# Reading a nanobody's interface with a peptidyl-prolyl cis-trans isomerase

The starting design is a 125-residue nanobody that rests all three CDR loops and part of its framework against a peptidyl-prolyl cis-trans isomerase.

Target: MTITENSAVSFHYRLTDDQGQEIDSSAGQDPLAYLHGAGNIIPGLEKALEGKSAGDQMIVEVSAEEGYGPVQAELIQEVPRSSFQGVESIEVGMQFEAQTGQGGAVPVTVTLVTDETVTVDGNHPLAGKDLNFDVTIADVREATAEELEHGHIHGPGGHNH

Starting nanobody: QVQLQESGGGLVQAGGSLRLSCTTSGFSISLYPLSWFRQAPGEEREFVGAIRSYPPWIDYADSVEGRFTISRDNAKNTFYLQMNSLKTEDTAVYYCARSKPIMDNVGTEESYNVWGQGTQVTVSS

Predicted complex (target, then binder):
């Protein structure tokens, strides 16, 4: 069975950046499971898995644009300390909610604090990075009607159904 | 070893406020989708809110939007839920959960592979 829309897919992976440093992996854990075609995983990886079968192994290169996006300079802003009224102390690494022009809330991380200003960054930590996945497909099956209705799968004997 | 532990639950009167903490270890908190779920007695576990990996948005369940705020402190490896204007229907065990950086679907419990043990919140009238 090959991976197509509405496939329930599980796979192992090792994710590295463009310098070969490991970011995350499924090593020592159950395979990661998702519903193909439902936007459950990042687009560049989902696209690369189309047409694969259980037991297939591949290296998948995902550009920043198809991964976590490019670094957006407009998401890095220097704001007055007065914008943080009600916060007892502001430290690098703190994360707050910021409103976007598109009606959503975005986490912004404090990267610099001075006497007068705070610099915040709304980019994902992996923004601008090209990513490499070493993937092994563990299982491919048709999703059940319930899984399709809900837009997600449940693992075989999984925790917290 | 990856661990999550909730704290800060308790008894509070309706209209009051409470702040939950989820202390994490074993991973870089900024890289991973993190969420709060809750389970009232006799109910299924339900989504409360999450920080998504891509796009990096904060999503809330309709029932809590405007009243609850998610934040985190990357230096302290701690994920927070600030709960304001509490109602009796907010009474539940609250759980924090972690998914994988590559997951985009954060609104379902099946997307999460690491869970805390939960902390009880009781809102009295």
């Amino acid at each position: 069975m090959t991976i197509t829309e509405n496939s329930a897919v599980s796979f192992h992976y090792r994710l590295t950046d463009d310098q070969g440093q490991e970011i995350d992996s499924s090593a020592g854990q159950d395979p990661l499971a998702y519903l193909h075609g439902a936007g459950n995983i990042i687009p560049g990886l989902e696209k690369a898995l189309e047409g694969k079968s259980a037991g297939d192994q591949m290296i998948v290169e995902v550009s920043a644009e198809e991964g976590y996006g490019p670094v957006q300079a407009e998401l890095i802003q220097e704001v007055p300390r007065s914008s943080f009224q009600g916060v007892e102390s502001i430290e690098v690494g703190m994360q707050f909610e910021a409103q976007t022009g598109q009606g959503g809330a975005v986490p912004v991380t404090v990267t610099l604090v001075t006497d007068e200003t705070v610099t915040v960054d709304g980019n994902h930590p992996l923004a601008g990075k090209d990513l490499n996945f070493d993937v092994t497909i563990a299982d491919v099956r048709e999703a059940t009607a319930e899984e399709l209705e809900h837009g997600h799968i449940h693992g075989p004997g999984g925790h917290n159904h | 070893q990856v661990q999550l532990q909730e704290s800060g639950g308790g008894l509070v009167q309706a209209g009051g406020s409470l702040r939950l903490s989820c202390t994490t270890s074993g991973f870089s908190i900024s890289l991973y989708p993190l969420s709060w779920f809750r389970q009232a007695p006799g109910e299924e576990r339900e989504f409360v809110g999450a920080i998504r990996s891509y796009p990096p948005w904060i999503d809330y369940a309709d029932s809590v939007e405007g009243r609850f705020t998610i934040s985190r402190d990357n230096a302290k490896n701690t994920f927070y839920l600030q709960m304001n204007s509490l109602k009796t229907e907010d009474t539940a065990v609250y759980y924090c959960a972690r998914s994988k950086p590559i997951m985009d679907n954060v609104g379902t419990e099946e997307s999460y592979n690491v869970w805390g043990q939960g902390t009880q919140v009781t809102v009295s009238s």

All structures and binding effects here come from computation, not measurement. Numbering is sequential along each chain, and residues are the nanobody's unless marked as the target's.

In CDR3, Ile102 nestles among target Phe11, Tyr13, Leu32, Ile42 and Phe133. Ile58 in CDR2 and framework residues Arg72 and Asn74 form backbone hydrogen bonds with target Ala105, Gln95 and Gly93, respectively. Each candidate is built from, and compared with, the best design so far: the incumbent.

## Thr108 to Asn

What does an amide do at this CDR3 position? The change is computed to be neutral, so the starting design stays. Like threonine, asparagine touches target His152. It adds a hydrogen bond there, and Asn113 gains one to target Gln29, without evident benefit.

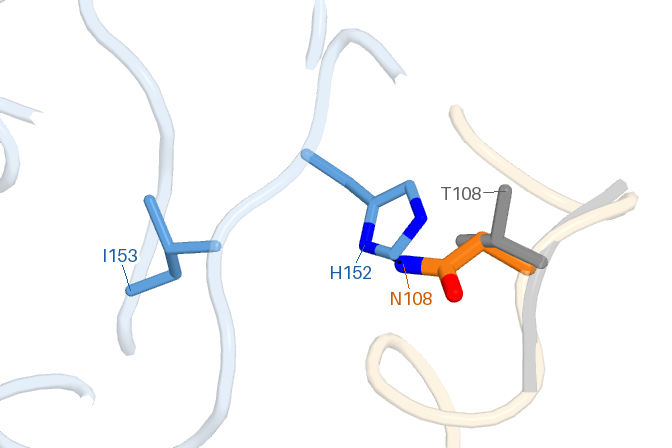
Thr108 to Asn, with the old side chain gray, the new one orange, and target His152 and Ile153 blue. Dashes in these pictures mark polar contacts in a single prediction; the description keeps to bonds found in a majority of the models.

## Trp57 to Ser

How does shrinking this CDR2 side chain turn out? It is computed to be favorable, and the candidate becomes the incumbent. Tryptophan rests against target Val106, whereas serine only grazes target Ala105, Val106 and Pro107. Neighboring Pro56 now reaches target His124, suggesting that less bulk lets the loop settle differently.

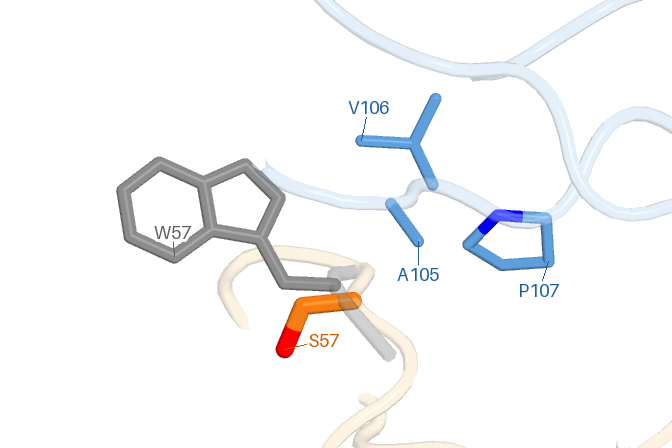
Trp57 to Ser beside target Ala105, Val106 and Pro107.

## Tyr54 to Val and Pro101 to Arg

What follows from a smaller residue in CDR2 and a positive charge in CDR3? The pair is computed to be strongly unfavorable and is dropped. In the incumbent, Tyr54 contacts target Pro43 and Tyr68, while Pro101 touches target Asp24 and bonds through its backbone to target Tyr68. The candidate cannot be placed reliably, and neither change can be blamed alone.

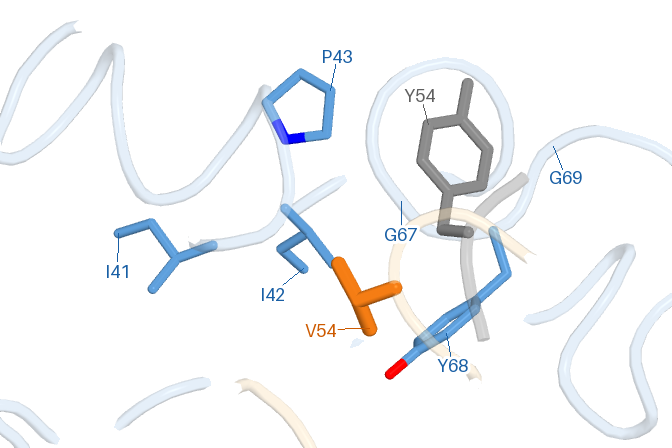
Tyr54 to Val near target Ile41, Ile42, Pro43 and Tyr68.

## Pro101 to His

And if position 101 alone becomes histidine? This is computed to be favorable and is carried forward. Proline's contacts with target Asp24 and Tyr68 give way to packing against target Tyr13 and Leu32 and a hydrogen bond to the backbone of target Asp30. Lys100 also gains a salt bridge to that aspartate. These gains apparently outweigh contacts lost by Tyr54, Pro56 and Lys100.

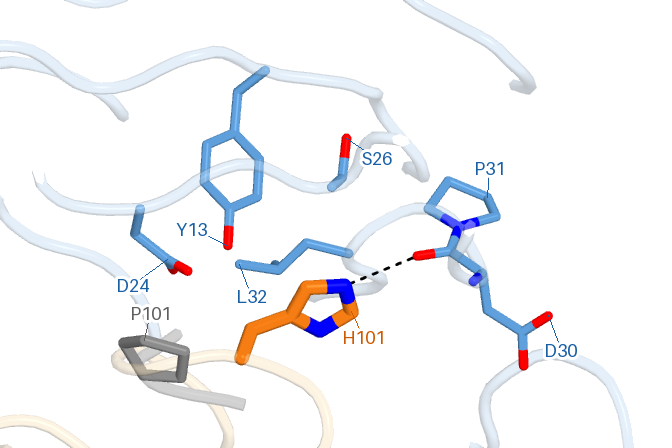
Pro101 to His near target Tyr13, Asp30 and Leu32, with the old binder laid onto the new pose.

## His101 to Met

How does a flexible chain compare with the ring? Methionine is computed to be unfavorable, so histidine stays. Contact with target Tyr13 and Leu32 survives, but methionine's side chain cannot donate the hydrogen bond to target Asp30. The Lys100 salt bridge and Ser53's bonds to target His124 also disappear. Reaching the hydrophobic surface seems insufficient by itself.

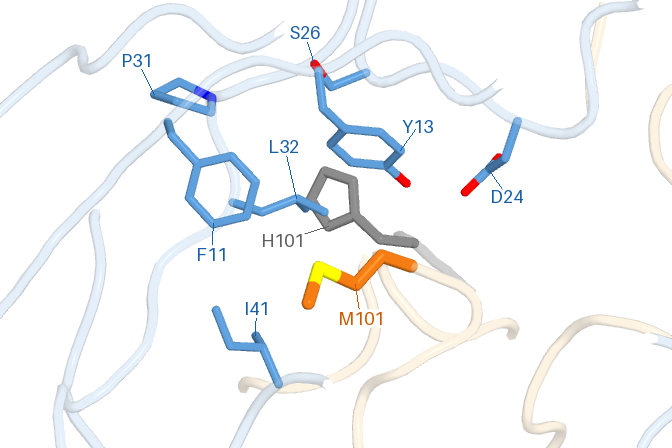
His101 to Met among target Phe11, Tyr13 and Leu32.

## Glu110 to Ala

Does trimming this CDR3 acid matter? The computed effect is neutral, and the incumbent stands. Glutamate lies against target Gly158 and His159 and bonds to the latter's backbone. Alanine merely brushes that histidine, so these contacts appear dispensable.

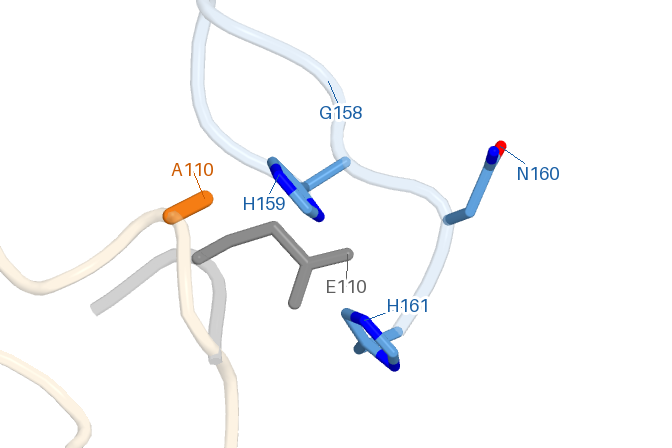
Glu110 to Ala beside target Gly158 and His159.

## Glu110 to Lys

What about reversing the charge? This too is computed to be neutral and is not kept. Lysine gives up glutamate's hydrogen bond and only skims target His154 and Gly158. With acidic, uncharged and basic residues faring alike, charge here probably matters little.

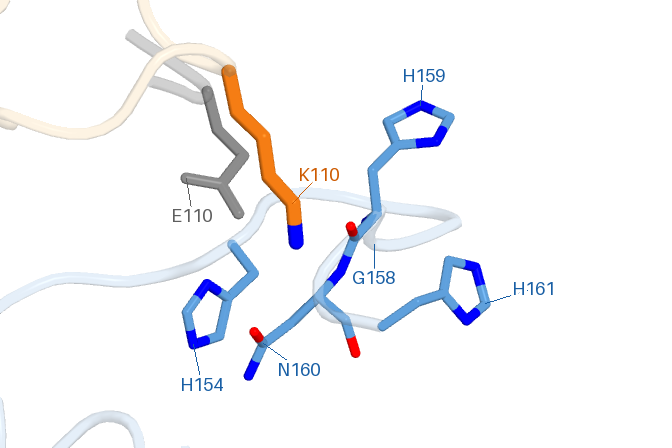
Glu110 to Lys near target His154, Gly158 and His159.

## Ile51 to Thr and Ser57 to Val

How does CDR2 respond when one site becomes more polar and another less so? Together the changes are computed to be neutral, and neither is retained. Ile51's contact with target Pro107 gives way to a faint one with target Gln95. Valine, like serine, hardly engages target Ala105 through Pro107.

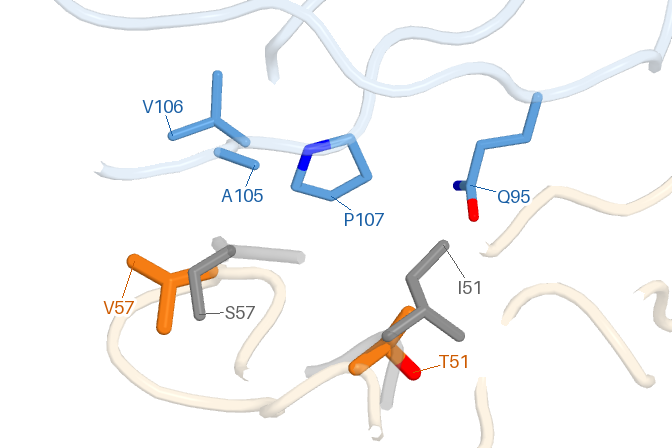
Ile51 to Thr and Ser57 to Val near target Gln95, Val106 and Pro107.

## Asp104 to Leu

What happens when this CDR3 acid becomes hydrophobic? The result is computed to be unfavorable, so aspartate remains. Aspartate only grazes target Leu32, and leucine only grazes target Ala33. Elsewhere, Val106 gains contact with target His152 and Ser53 loses its backbone bond to target His124. The local contacts do not explain the outcome.

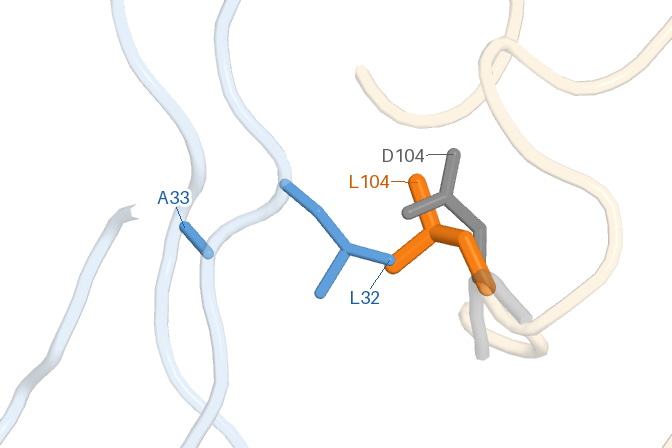
Asp104 to Leu beside target Leu32 and Ala33.

## Ser53 to Thr

Does an extra methyl group in CDR2 register? It is computed to make no real difference, and serine stays. Serine bonds to target His124 through both backbone and side chain, while threonine keeps only the backbone bond. Asp73 also comes near the like-charged target Glu91, with no clear net cost.

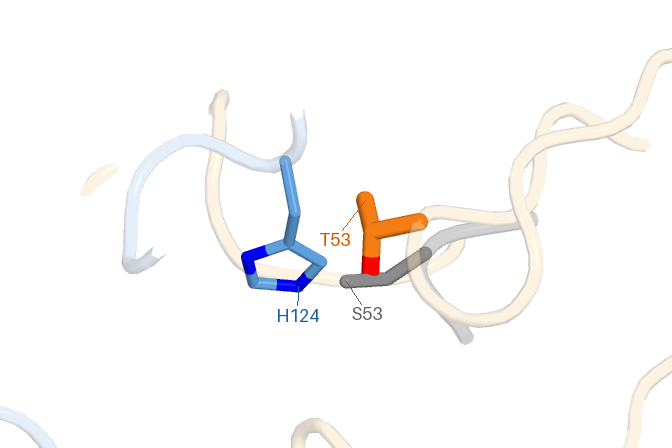
Ser53 to Thr beside target His124.

## Asn113 to Tyr

How does an aromatic residue fare late in CDR3? The computed outcome is neutral, leaving the incumbent in place. Asparagine lightly touches target Gln29, whereas tyrosine finds no lasting partner. New contacts from Glu109 and Tyr112 around target His154 may offset a lost bond between Ser53 and target His124.

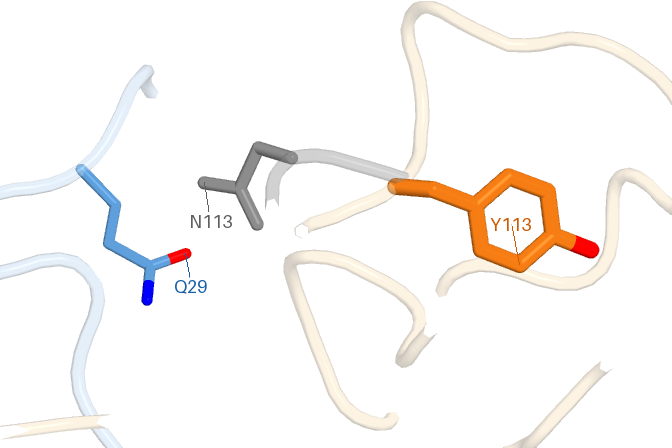
Asn113 to Tyr near target Gln29.

## Arg98 to Tyr

And tyrosine near the start of CDR3? Here it is computed to be strongly unfavorable and is discarded. Arginine scarcely reaches target Gln29 and tyrosine has no steady contact, so direct interactions explain little. Despite some gains elsewhere, the Lys100 salt bridge and Ser53's backbone bond vanish, suggesting that arginine supports the loop's shape.

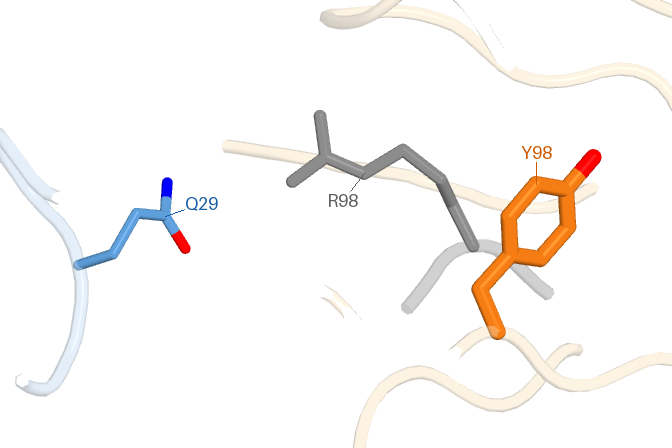
Arg98 to Tyr near target Gln29.

## His101 to Trp

What does a larger ring do at position 101? Tryptophan is computed to be neutral, so histidine is retained. It keeps contact with target Tyr13 and Leu32 and adds target Phe11 and Ile41, but the polar links to target Asp30 and His124 are lost. Broader packing plausibly repays a loss that methionine cannot.

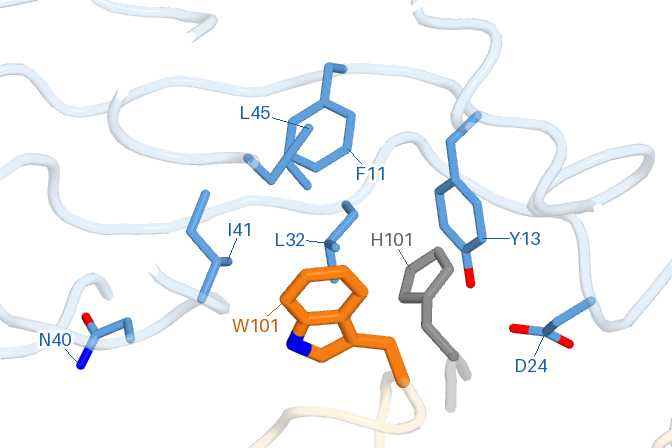
His101 to Trp among target Phe11, Tyr13, Leu32 and Ile41.

## Tyr32 to Gln and Pro56 to Ile

What comes of changing CDR1 and CDR2 together? The combination is computed to be favorable and becomes the incumbent. Glutamine gives up tyrosine's packing and hydrogen bond with target Asp24. Isoleucine keeps proline's contact with target Pro107 and extends to target His124, while Asn105 gains contacts with target Ala33 and Asn40. The larger hydrophobic side chain may fill space better, but neither change is tested alone.

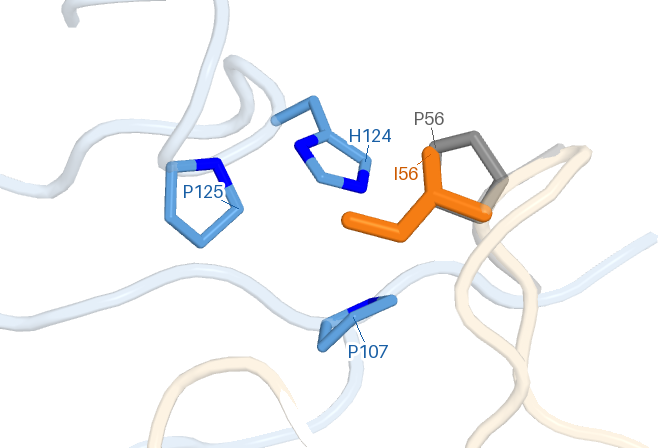
Pro56 to Ile beside target Pro107, His124 and Pro125.

## Asn105 to Tyr

How does a ring compare with this CDR3 amide? The two are computed to be about equal, and asparagine stays. Its bond to the backbone of target Ala33 and contact with target Asn40 are exchanged for packing against target His152. Met103 gains target Ile41 and Ile42, perhaps compensating for His101's lost bond to target Tyr13.

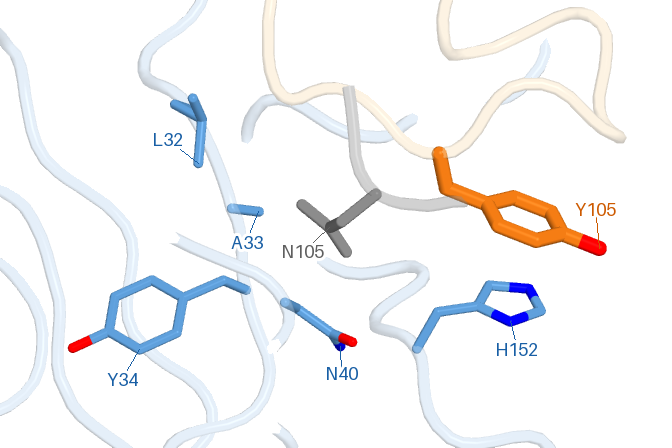
Asn105 to Tyr near target Ala33, Asn40 and His152.

## Tyr54 to Leu and Arg98 to Asn

What if CDR2 trades a ring for a branched chain while CDR3 sheds a charge? The computed effect is strongly unfavorable, and both changes are dropped. Leucine retains tyrosine's contacts with target Ile41 and Ile42 but misses target Asn40 and Tyr68. Asn98 lacks arginine's slight touch on target Gln29, and Ser53 and Asn105 lose hydrogen bonds. Either change could be responsible, though position 98 is already sensitive on its own.

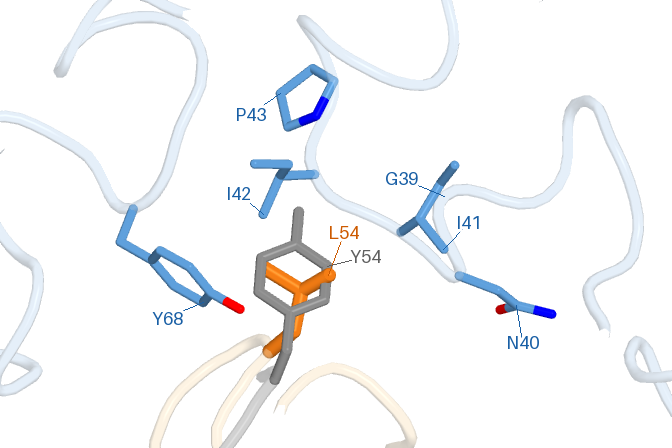
Tyr54 to Leu among target Asn40, Ile41, Ile42 and Tyr68.

## His101 to Pro and Asn105 to Asp

How does CDR3 take its original proline alongside a new acid? This candidate is computed to be strongly unfavorable and is set aside. No dependable pose emerges, so its contacts are unknown. Proline cannot reproduce histidine's hydrogen bonds to target Tyr13, Asp30 and Pro31, and aspartate cannot donate asparagine's bond to target Ala33. Both may contribute.

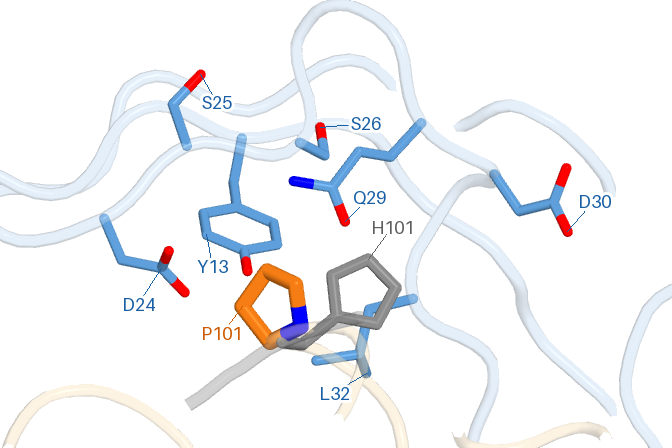
His101 to Pro near target Tyr13, Asp30 and Leu32, with the candidate laid onto the earlier design's pose.

## His101 to Lys and Met103 to Trp

What do added charge and bulk do in the middle of CDR3? They are computed to be strongly unfavorable, so the incumbent holds. Of histidine's partners, lysine keeps only target Leu32. Tryptophan retains methionine's contacts with target Leu32, Leu45 and Phe133 and adds target Phe11, Tyr13 and Ile41, yet the Lys100 salt bridge disappears. Lost polar contacts or crowding could explain the result.

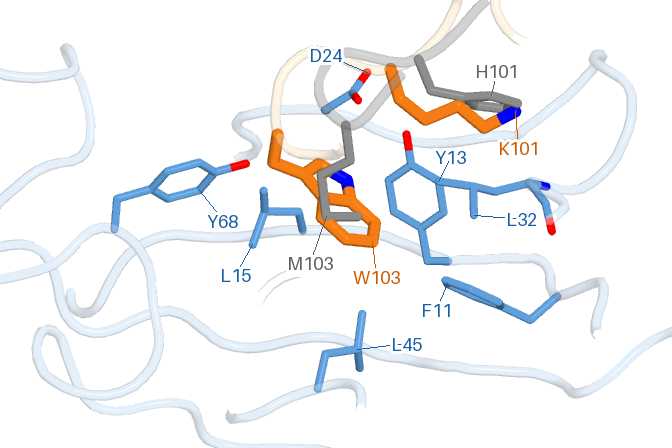
His101 to Lys and Met103 to Trp among target Phe11, Tyr13, Leu32 and Leu45.

## Tyr32 to Gln, Pro56 to Ile, Trp57 to Ser and Pro101 to His

The best design overall carries these four changes. It is computed to be far more favorable than the start, with a confidently predicted interface.

Final nanobody: QVQLQESGGGLVQAGGSLRLSCTTSGFSISLQPLSWFRQAPGEEREFVGAIRSYPISIDYADSVEGRFTISRDNAKNTFYLQMNSLKTEDTAVYYCARSKHIMDNVGTEESYNVWGQGTQVTVSS

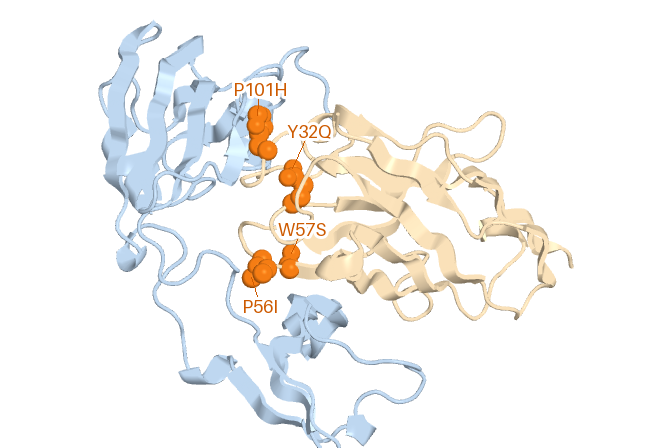
The final complex, with the target pale blue, the nanobody pale orange and the changed side chains as orange spheres.

The predictions favor an aromatic ring at position 101 against target Tyr13 and Leu32: histidine with its hydrogen bonds, or tryptophan with broader packing. Nearby, Lys100 pairs with target Asp30, and hydrophobic Met103 meets target Leu32, Leu45 and Phe133.

In CDR2, they favor a small residue at 57 and, together with Gln32 in CDR1, isoleucine at 56. Aromatic Tyr54 covers target Ile41, Ile42 and Tyr68. Ile58, Arg72 and Asn74 supply backbone hydrogen bonds, although no candidate varies them.

Positions 108, 110 and 113 tolerate the changes tried. The predictions argue against replacing Arg98, against methionine at 101 and against leucine at 104. Aliphatic residues at 54 and lysine or arginine at 101 also look risky, though that evidence comes only from paired changes.